Side-chain changes in a minibinder against a DUF2541 family protein

The target is a DUF2541 family protein from Rhodanobacteraceae.

Target sequence: MKISYGALLGAAALMFAGSALAADNVGAYGTVAQVTVNGSSSDDIYAARGRLVIDEGQQFYRTYQWAGTACNGKNLSEAEVANLMMALKDRRELTVTPLWKAGAGSTRCLVAYRITAIEVAQ

Starting binder sequence: MKGLKFEGVEIDEFETKDGNILIIYALIYKDENGNLIPLDKFVLGVFPKKPDRAYIERKIEEKKEKVEAEAQQ

Modelled complex:
Amino acid sequence: MKISYGALLGAAALMFAGSALAADNVGAYGTVAQVTVNGSSSDDIYAARGRLVIDEGQQFYRTYQWAGTACNGKNLSEAEVANLMMALKDRRELTVTPLWKAGAGSTRCLVAYRITAIEVAQ
Amino acid sequence: MKGLKFEGVEIDEFETKDGNILIIYALIYKDENGNLIPLDKFVLGVFPKKPDRAYIERKIEEKKEKVEAEAQQ
Repeated sequence: MKISYGALLGAAALMFAGSALAADNVGAYGTVAQVTVNGSSSDDIYAARGRLVIDEGQQFYRTYQWAGTACNGKNLSEAEVANLMMALKDRRELTVTPLWKAGAGSTRCLVAYRITAIEVAQ
Repeated sequence: MKGLKFEGVEIDEFETKDGNILIIYALIYKDENGNLIPLDKFVLGVFPKKPDRAYIERKIEEKKEKVEAEAQQ
């Protein structure tokens, strides 16, 4: 399953194999609401090594995860996870734009992200 | 529900093999420590085209009210 945003790019870009057009999906940006890091003894470790919850505003949330069975081969380094923890700590000043690929079921596998300063309104 | 406050929803859309759209959602609550607690996912429905946002929000609100009413103690 996947959410198709490719229609925004127009038909001319989608002439051949879908994998050649399978750029990372861009998730809605928001503030970090929660970061979960599963230790090796966690019962959840096999489902995911970690999870990111983005607050998209207006009470909409979005969950991303990495590694585990649903995101096999799509892991984040410790440094990449630490930067998400920093974004959580500074969530009043930073937003995150998640980049993702489809995993098993409805899973969104986080493969990259952009951290952006929140513009302070005057 | 004891110690839980409603925070929001997570909505997923799936394209079925028939070209329809399956929409499911989770109700998200926060406990006293700030942990986000999703309930099991619920099916909104299967649609030939994506419903408008107002319809989706209304149906989710109806479900939220039922879930909270059943949990009162």

All structures and effects on binding described here are computer predictions, not measurements.

The first design changes V to A at position 9 of the starting binder, which serves as the reference. The change is computed to be about neutral. Binder V9, in the first strand, makes backbone hydrogen bonds with target Q59 and Y61 and rests its side chain against target F60. The pose shifts with A9 and the F60 contact is lost, but the hydrogen bonds remain, which suggests that the main chain matters most here. V9 stays.

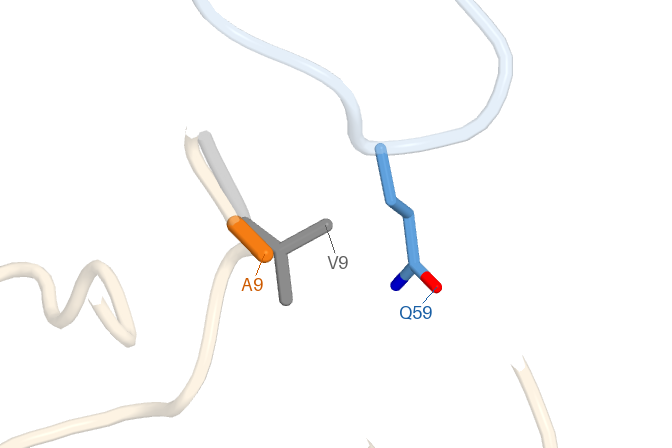
V to A at position 9 near target Q59, with the old binder laid onto the new pose, the old side chain in gray, the new one in orange and target residues in blue. Only one of the repeated predictions is pictured each time, with dashes for its possible hydrogen bonds; a bond that most other predictions lack is treated as absent in the text.

The next design changes E to M at position 7 and F to Y at position 14, and it outperforms the reference in silico. Both lie in the binder's first strand. M7 gives up the hydrogen bond from E7 to target Y61 but still lies against that residue, and its flexible, nonpolar side chain suits an aromatic neighbor. Y14 keeps the contact F14 had with target S106 and, now bearing a hydroxyl, adds a hydrogen bond to it. Either change could account for the gain, and both enter the reference.

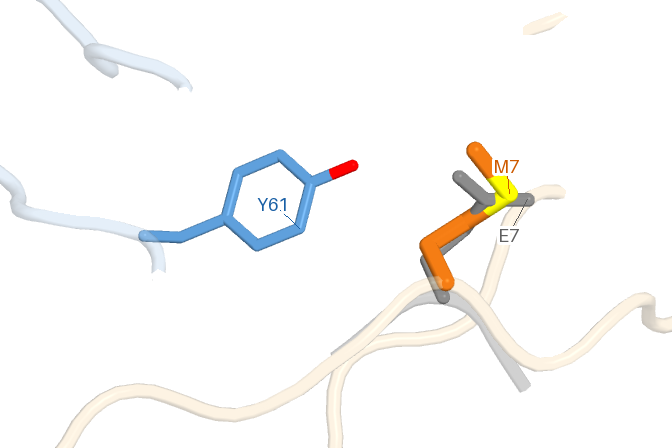
E to M at position 7, beside target Y61.

Changing M to N at position 7 and G to S at position 34 is predicted to destabilize the complex severely. In the reference, binder M7 leans on target Y61, while binder G34, in the third strand, only grazes target Q34. The new design cannot be placed on the target with confidence, so its contacts are unknown. A short, polar asparagine may cover the ring poorly, or serine may disturb a backbone shape that glycine permits. Neither change is kept.

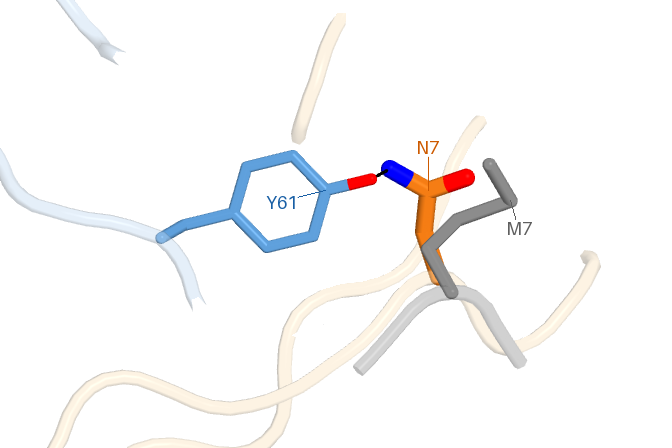
M to N at position 7, shown with target Y61.

With E to Y at position 10 and I to T at position 28, the modelled interface deteriorates sharply. Binder E10 lies against target Y61, R62 and T63, forms a salt bridge with R62, and hydrogen-bonds to the side chain and backbone of T63. Binder I28, in the second strand, just brushes target Y61. No reliable pose emerges for the variant. Replacing a well-connected carboxylate with a bulky, neutral ring is a plausible cause, although T28 may contribute. The reference stands.

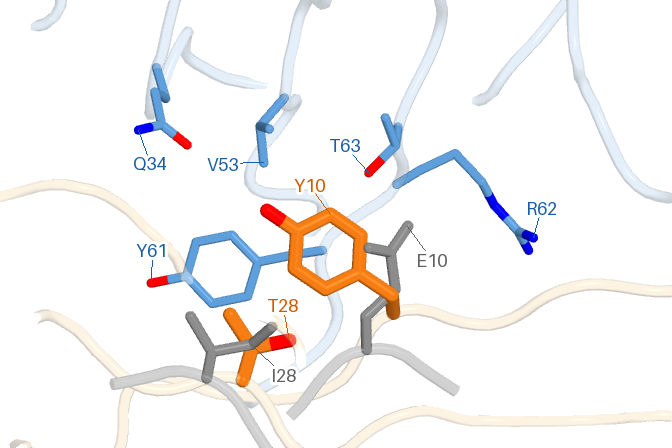
E to Y at position 10 and I to T at position 28, with target Q34, V53, Y61, R62 and T63.

The combination of I to V at position 11 and E to L at position 57 is computed to be favorable. Binder V11, like the isoleucine before it, touches target F60 and makes a backbone hydrogen bond to target R62. In the binder's helix, E57 has only marginal contact with F60 in the reference, whereas L57 settles against it, as does binder I56. Binder R53 exchanges a hydrogen bond to target Q58 for a salt bridge with target E56. More nonpolar cover for F60 is a likely benefit, though the two changes are not separated. This design becomes the reference.

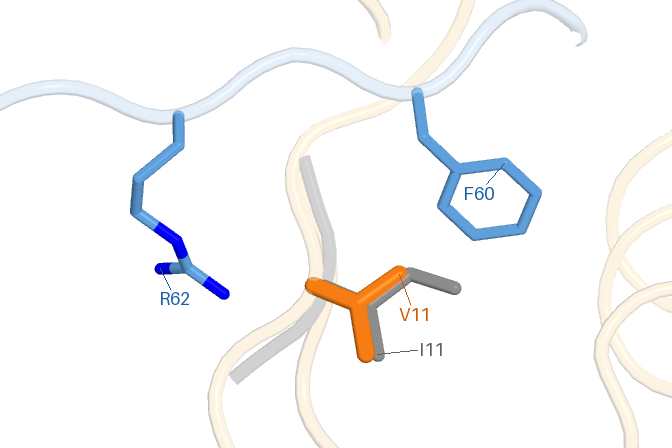
I to V at position 11, with target F60 and R62.

A design with V to A at position 9 and N to E at position 35 performs about as well as the reference in silico. Binder A9 again keeps the backbone pairing and loses touch with target F60. Position 35, in the binder's third strand, only skims target Q34 as either residue, so the added charge has little to engage. Binder R53 returns from target E56 to Q58 with no evident net cost. The changes are not adopted.

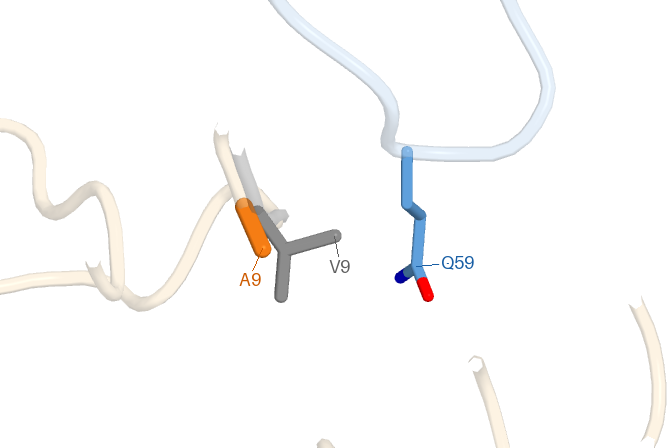
V to A at position 9 near target Q59, with the old binder laid onto the new pose.

When V to A at position 9 is paired with A to T at position 26, the modelled interface is essentially as good as before. Position 26, in the binder's second strand, has no lasting contact with the target as alanine or threonine, and A9 preserves the backbone hydrogen bonds while giving up target F60. Binder L36 loses contact with target A33, and binder R53 loses its salt bridge with target E56, but both losses appear tolerable. The reference is retained.

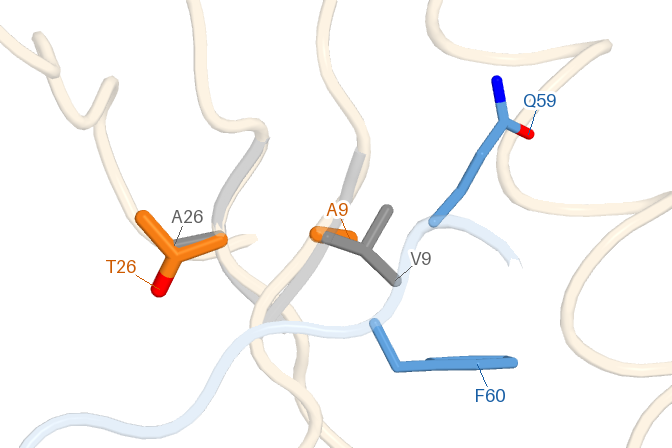
V to A at position 9 and A to T at position 26, with target Q59 and F60.

The design that changes M to V at position 7 and E to D at position 10 underperforms in silico. Binder V7 still touches target Y61. Binder D10, one methylene shorter than glutamate, keeps the hydrogen bonds to target T63 but packs less against it, and its salt bridge goes to target R108 instead of R62. Binder D12 also switches to R108, leaving R62 paired with binder E13 and close to the like charge of binder K50. Binder Y14 loses its hydrogen bond to target S106, and binder I28 comes away from Y61. These rearrangements suggest that length matters as well as charge at position 10, although V7 may share the responsibility. Both changes are dropped.

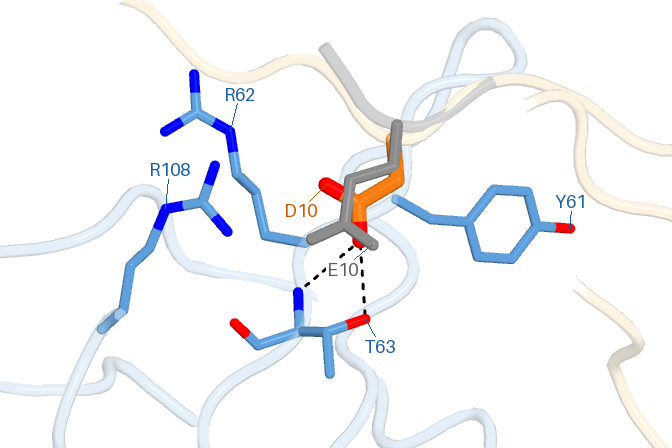
E to D at position 10, with target Y61, R62, T63 and R108.

Changing V to A at position 9 along with Q to S at position 72 is predicted to leave the stability of the complex about the same. Position 72, at the end of the binder's helix, makes no persistent contact with the target before or after. Binder A9 holds the strand pairing without reaching target F60, and the salt bridge from binder R53 to target E56 again disappears. Neither change is carried forward.

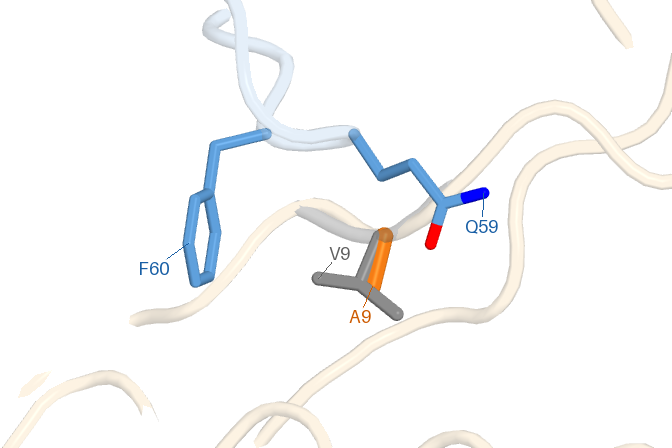
V to A at position 9, with target Q59 and F60.

Together, E to R at position 10 and L to T at position 36 are computed to be highly unfavorable. In the reference, binder L36 reaches from the third strand to target A33, Q34, V53 and Y61, and its backbone hydrogen-bonds to Q34. Threonine offers this largely nonpolar patch a smaller, more polar side chain, while R10 puts a positive charge where E10 pairs with target R62. Either could be damaging, and the predicted pose is too uncertain to tell. The reference is unchanged.

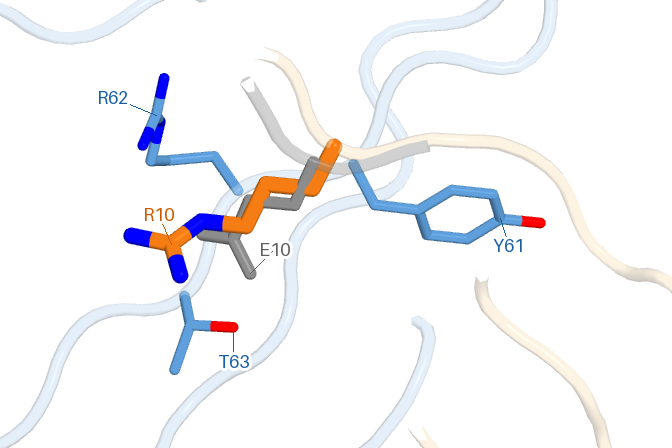
E to R at position 10 with target Y61, R62 and T63, the variant laid onto the earlier design's pose.

The modelled interface deteriorates greatly with E to N at position 10 and K to N at position 41. Binder N10 retains a hydrogen bond to target T63, but the salt bridge and close packing of E10 are gone. Position 41, in a binder loop, goes from a glancing contact with target S106 to no steady contact. The pose shifts, with binder Y14 meeting target G105 and binder K50 approaching the positive target R62. A neutral amide seems a poor substitute for the carboxylate, though N41 may also play a part. The design is set aside.

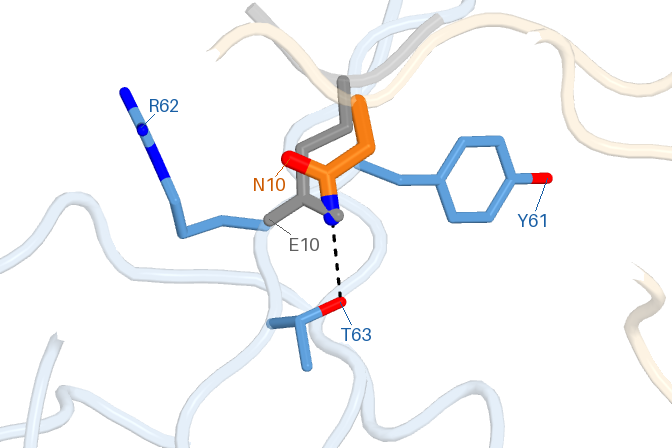
E to N at position 10, with target Y61, R62 and T63.

On its own, M to F at position 7 is predicted to destabilize the complex markedly. Binder F7 still lies against target Y61, but binder L36 loses its contacts with target A33 and Y61 and its backbone hydrogen bond to target Q34. The rigid ring probably crowds a region that the slender methionine can share with L36. A larger hydrophobic residue can thus keep its own contact while costing another residue its place. M7 remains.

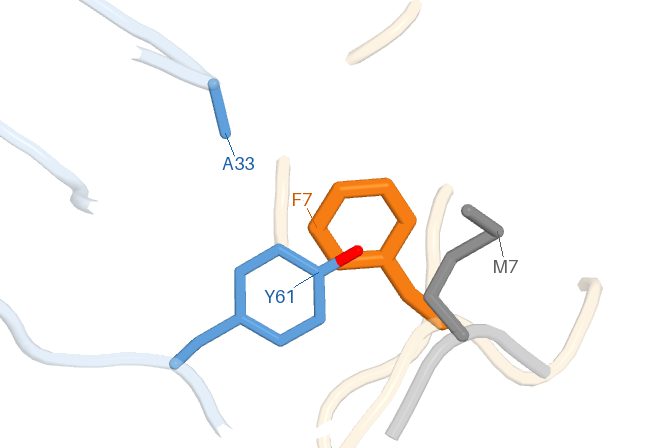
M to F at position 7, with target A33 and Y61.

Made alone in the current reference, V to A at position 9 is computed to have no appreciable effect. The backbone hydrogen bonds to target Q59 and Y61 persist, while the contact with target F60 and the salt bridge between binder R53 and target E56 are lost. Neither lost interaction seems essential, perhaps because other binder residues still cover F60. The reference keeps V9.

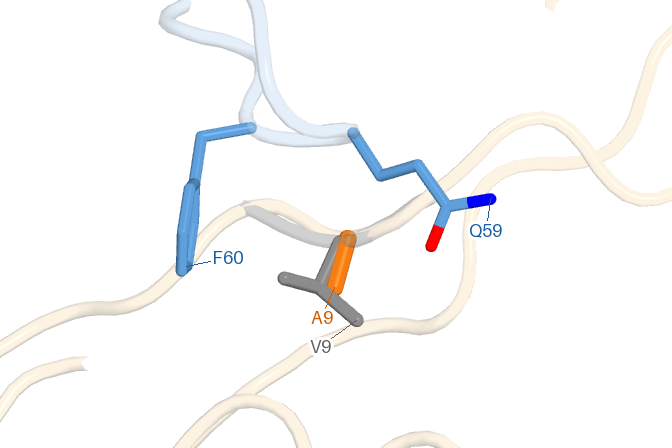
V to A at position 9, shown with target Q59 and F60.

With R to Y at position 53 and L to F at position 57, the binder underperforms the reference in silico. Both new rings in the helix contact target F60, as the old side chains do, but Y53 cannot form the salt bridge with target E56, and binder I56 loses its contact with F60. Other designs shed that salt bridge without penalty, so a poorer fit of the bulky rings is a more likely explanation, though the effect of each is unknown. Neither is retained.

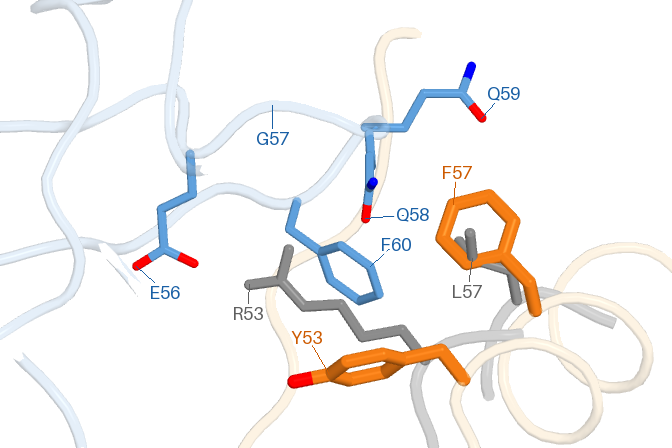
R to Y at position 53 and L to F at position 57, with target E56, G57, Q58, Q59 and F60.

The single change of E to R at position 10 is computed to be strongly unfavorable. Binder R10 makes only faint contact with target Y61 and T63, and the salt bridge and hydrogen bonds of E10 vanish. Binder D12 also loses its salt bridge with target R62, and a new one from binder E13 evidently does not compensate. This design isolates the importance of position 10, where arginine can neither pair with R62 nor accept hydrogen bonds as a carboxylate does. E10 is kept.

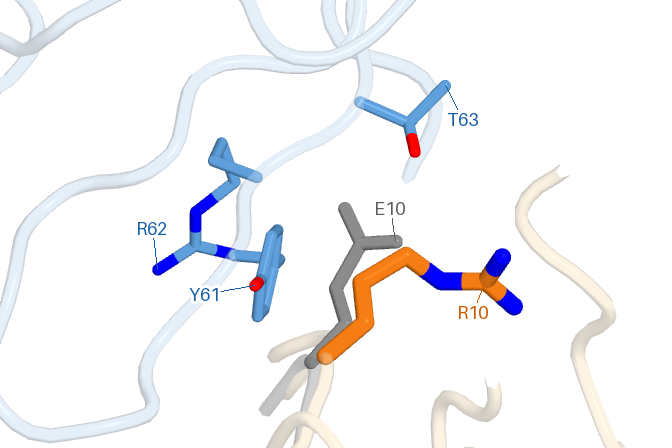
E to R at position 10, with target Y61, R62 and T63.

The modelled interface improves with E to L at position 61 of the binder. This helix position has no steady contact with the target as either residue, and the only notable difference is that binder I56 no longer rests on target F60. The contacts do not explain the gain, which may arise within the binder itself. L61 joins the reference.

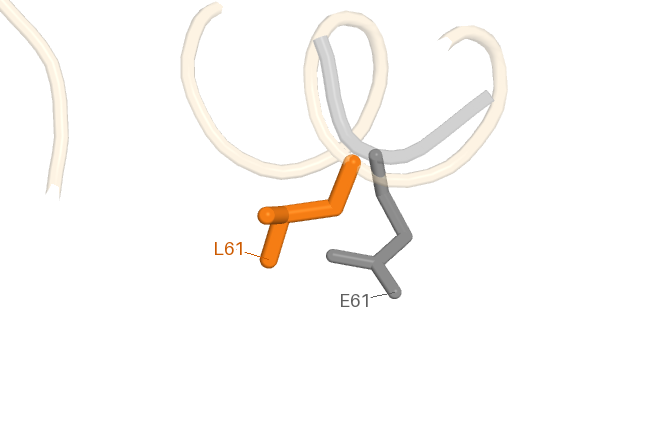
E to L at binder position 61, with no target residue close enough to be drawn.

A design changing E to G at position 10 and R to S at position 53 underperforms by a wide margin in silico. Lacking a side chain, binder G10 loses the interactions with target R62 and T63 and scarcely reaches target Y61. Binder S53 still touches target F60 but gives up the salt bridge with target E56. Binder E13 pairs with R62, again without rescuing the design. The other results at position 10 point to the missing glutamate, although S53 is not tested alone. Both changes are discarded.

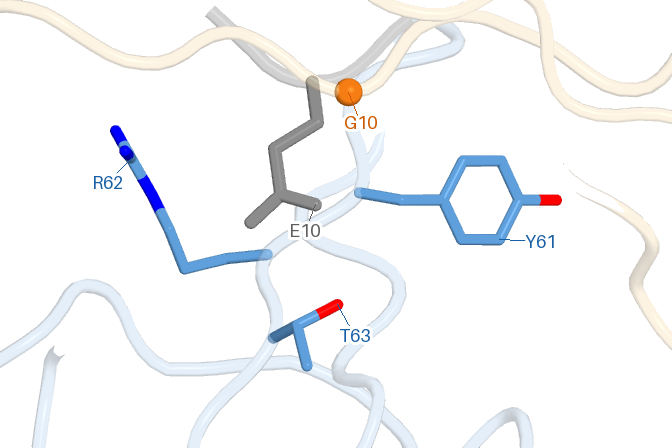
E to G at position 10, with target Y61, R62 and T63.

The best design overall is therefore the reference carrying M7, V11, Y14, L57 and L61. It far outperforms the starting binder in silico, and its interface is predicted with confidence.

Final binder sequence: MKGLKFMGVEVDEYETKDGNILIIYALIYKDENGNLIPLDKFVLGVFPKKPDRAYILRKILEKKEKVEAEAQQ

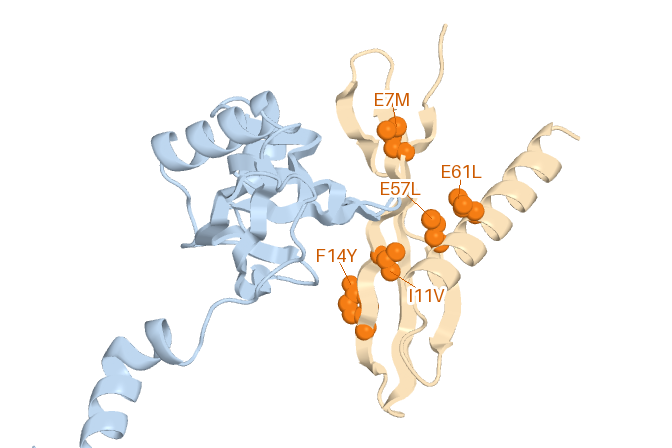
The whole final complex, with the target in pale blue, the binder in pale orange and side chains that differ from the start as orange spheres.

The predictions favor a binder whose first strand pairs with the target backbone at Q59 and Y61, with valine or alanine serving equally at binder position 9. The clearest side-chain preference is glutamate at binder position 10, which engages target R62 and T63, supported by a salt bridge from binder D12 to R62. Every design replacing E10 fares worse, although only arginine is tested alone.

Around target Y61, the predictions favor flexible or aliphatic side chains: methionine at binder position 7, isoleucine at 28 and leucine at 36, which also reaches target A33, Q34 and V53. Target F60 is covered by binder V11, L57 and R53, whose salt bridge with target E56 appears dispensable. Tyrosine at binder position 14 supplies a hydrogen bond to target S106, and leucine at binder position 61 is favored without a direct contact. The predictions argue against removing, shortening or reversing the charged side chain at binder position 10, against phenylalanine at 7, and against aromatic rings at 53 and 57 together.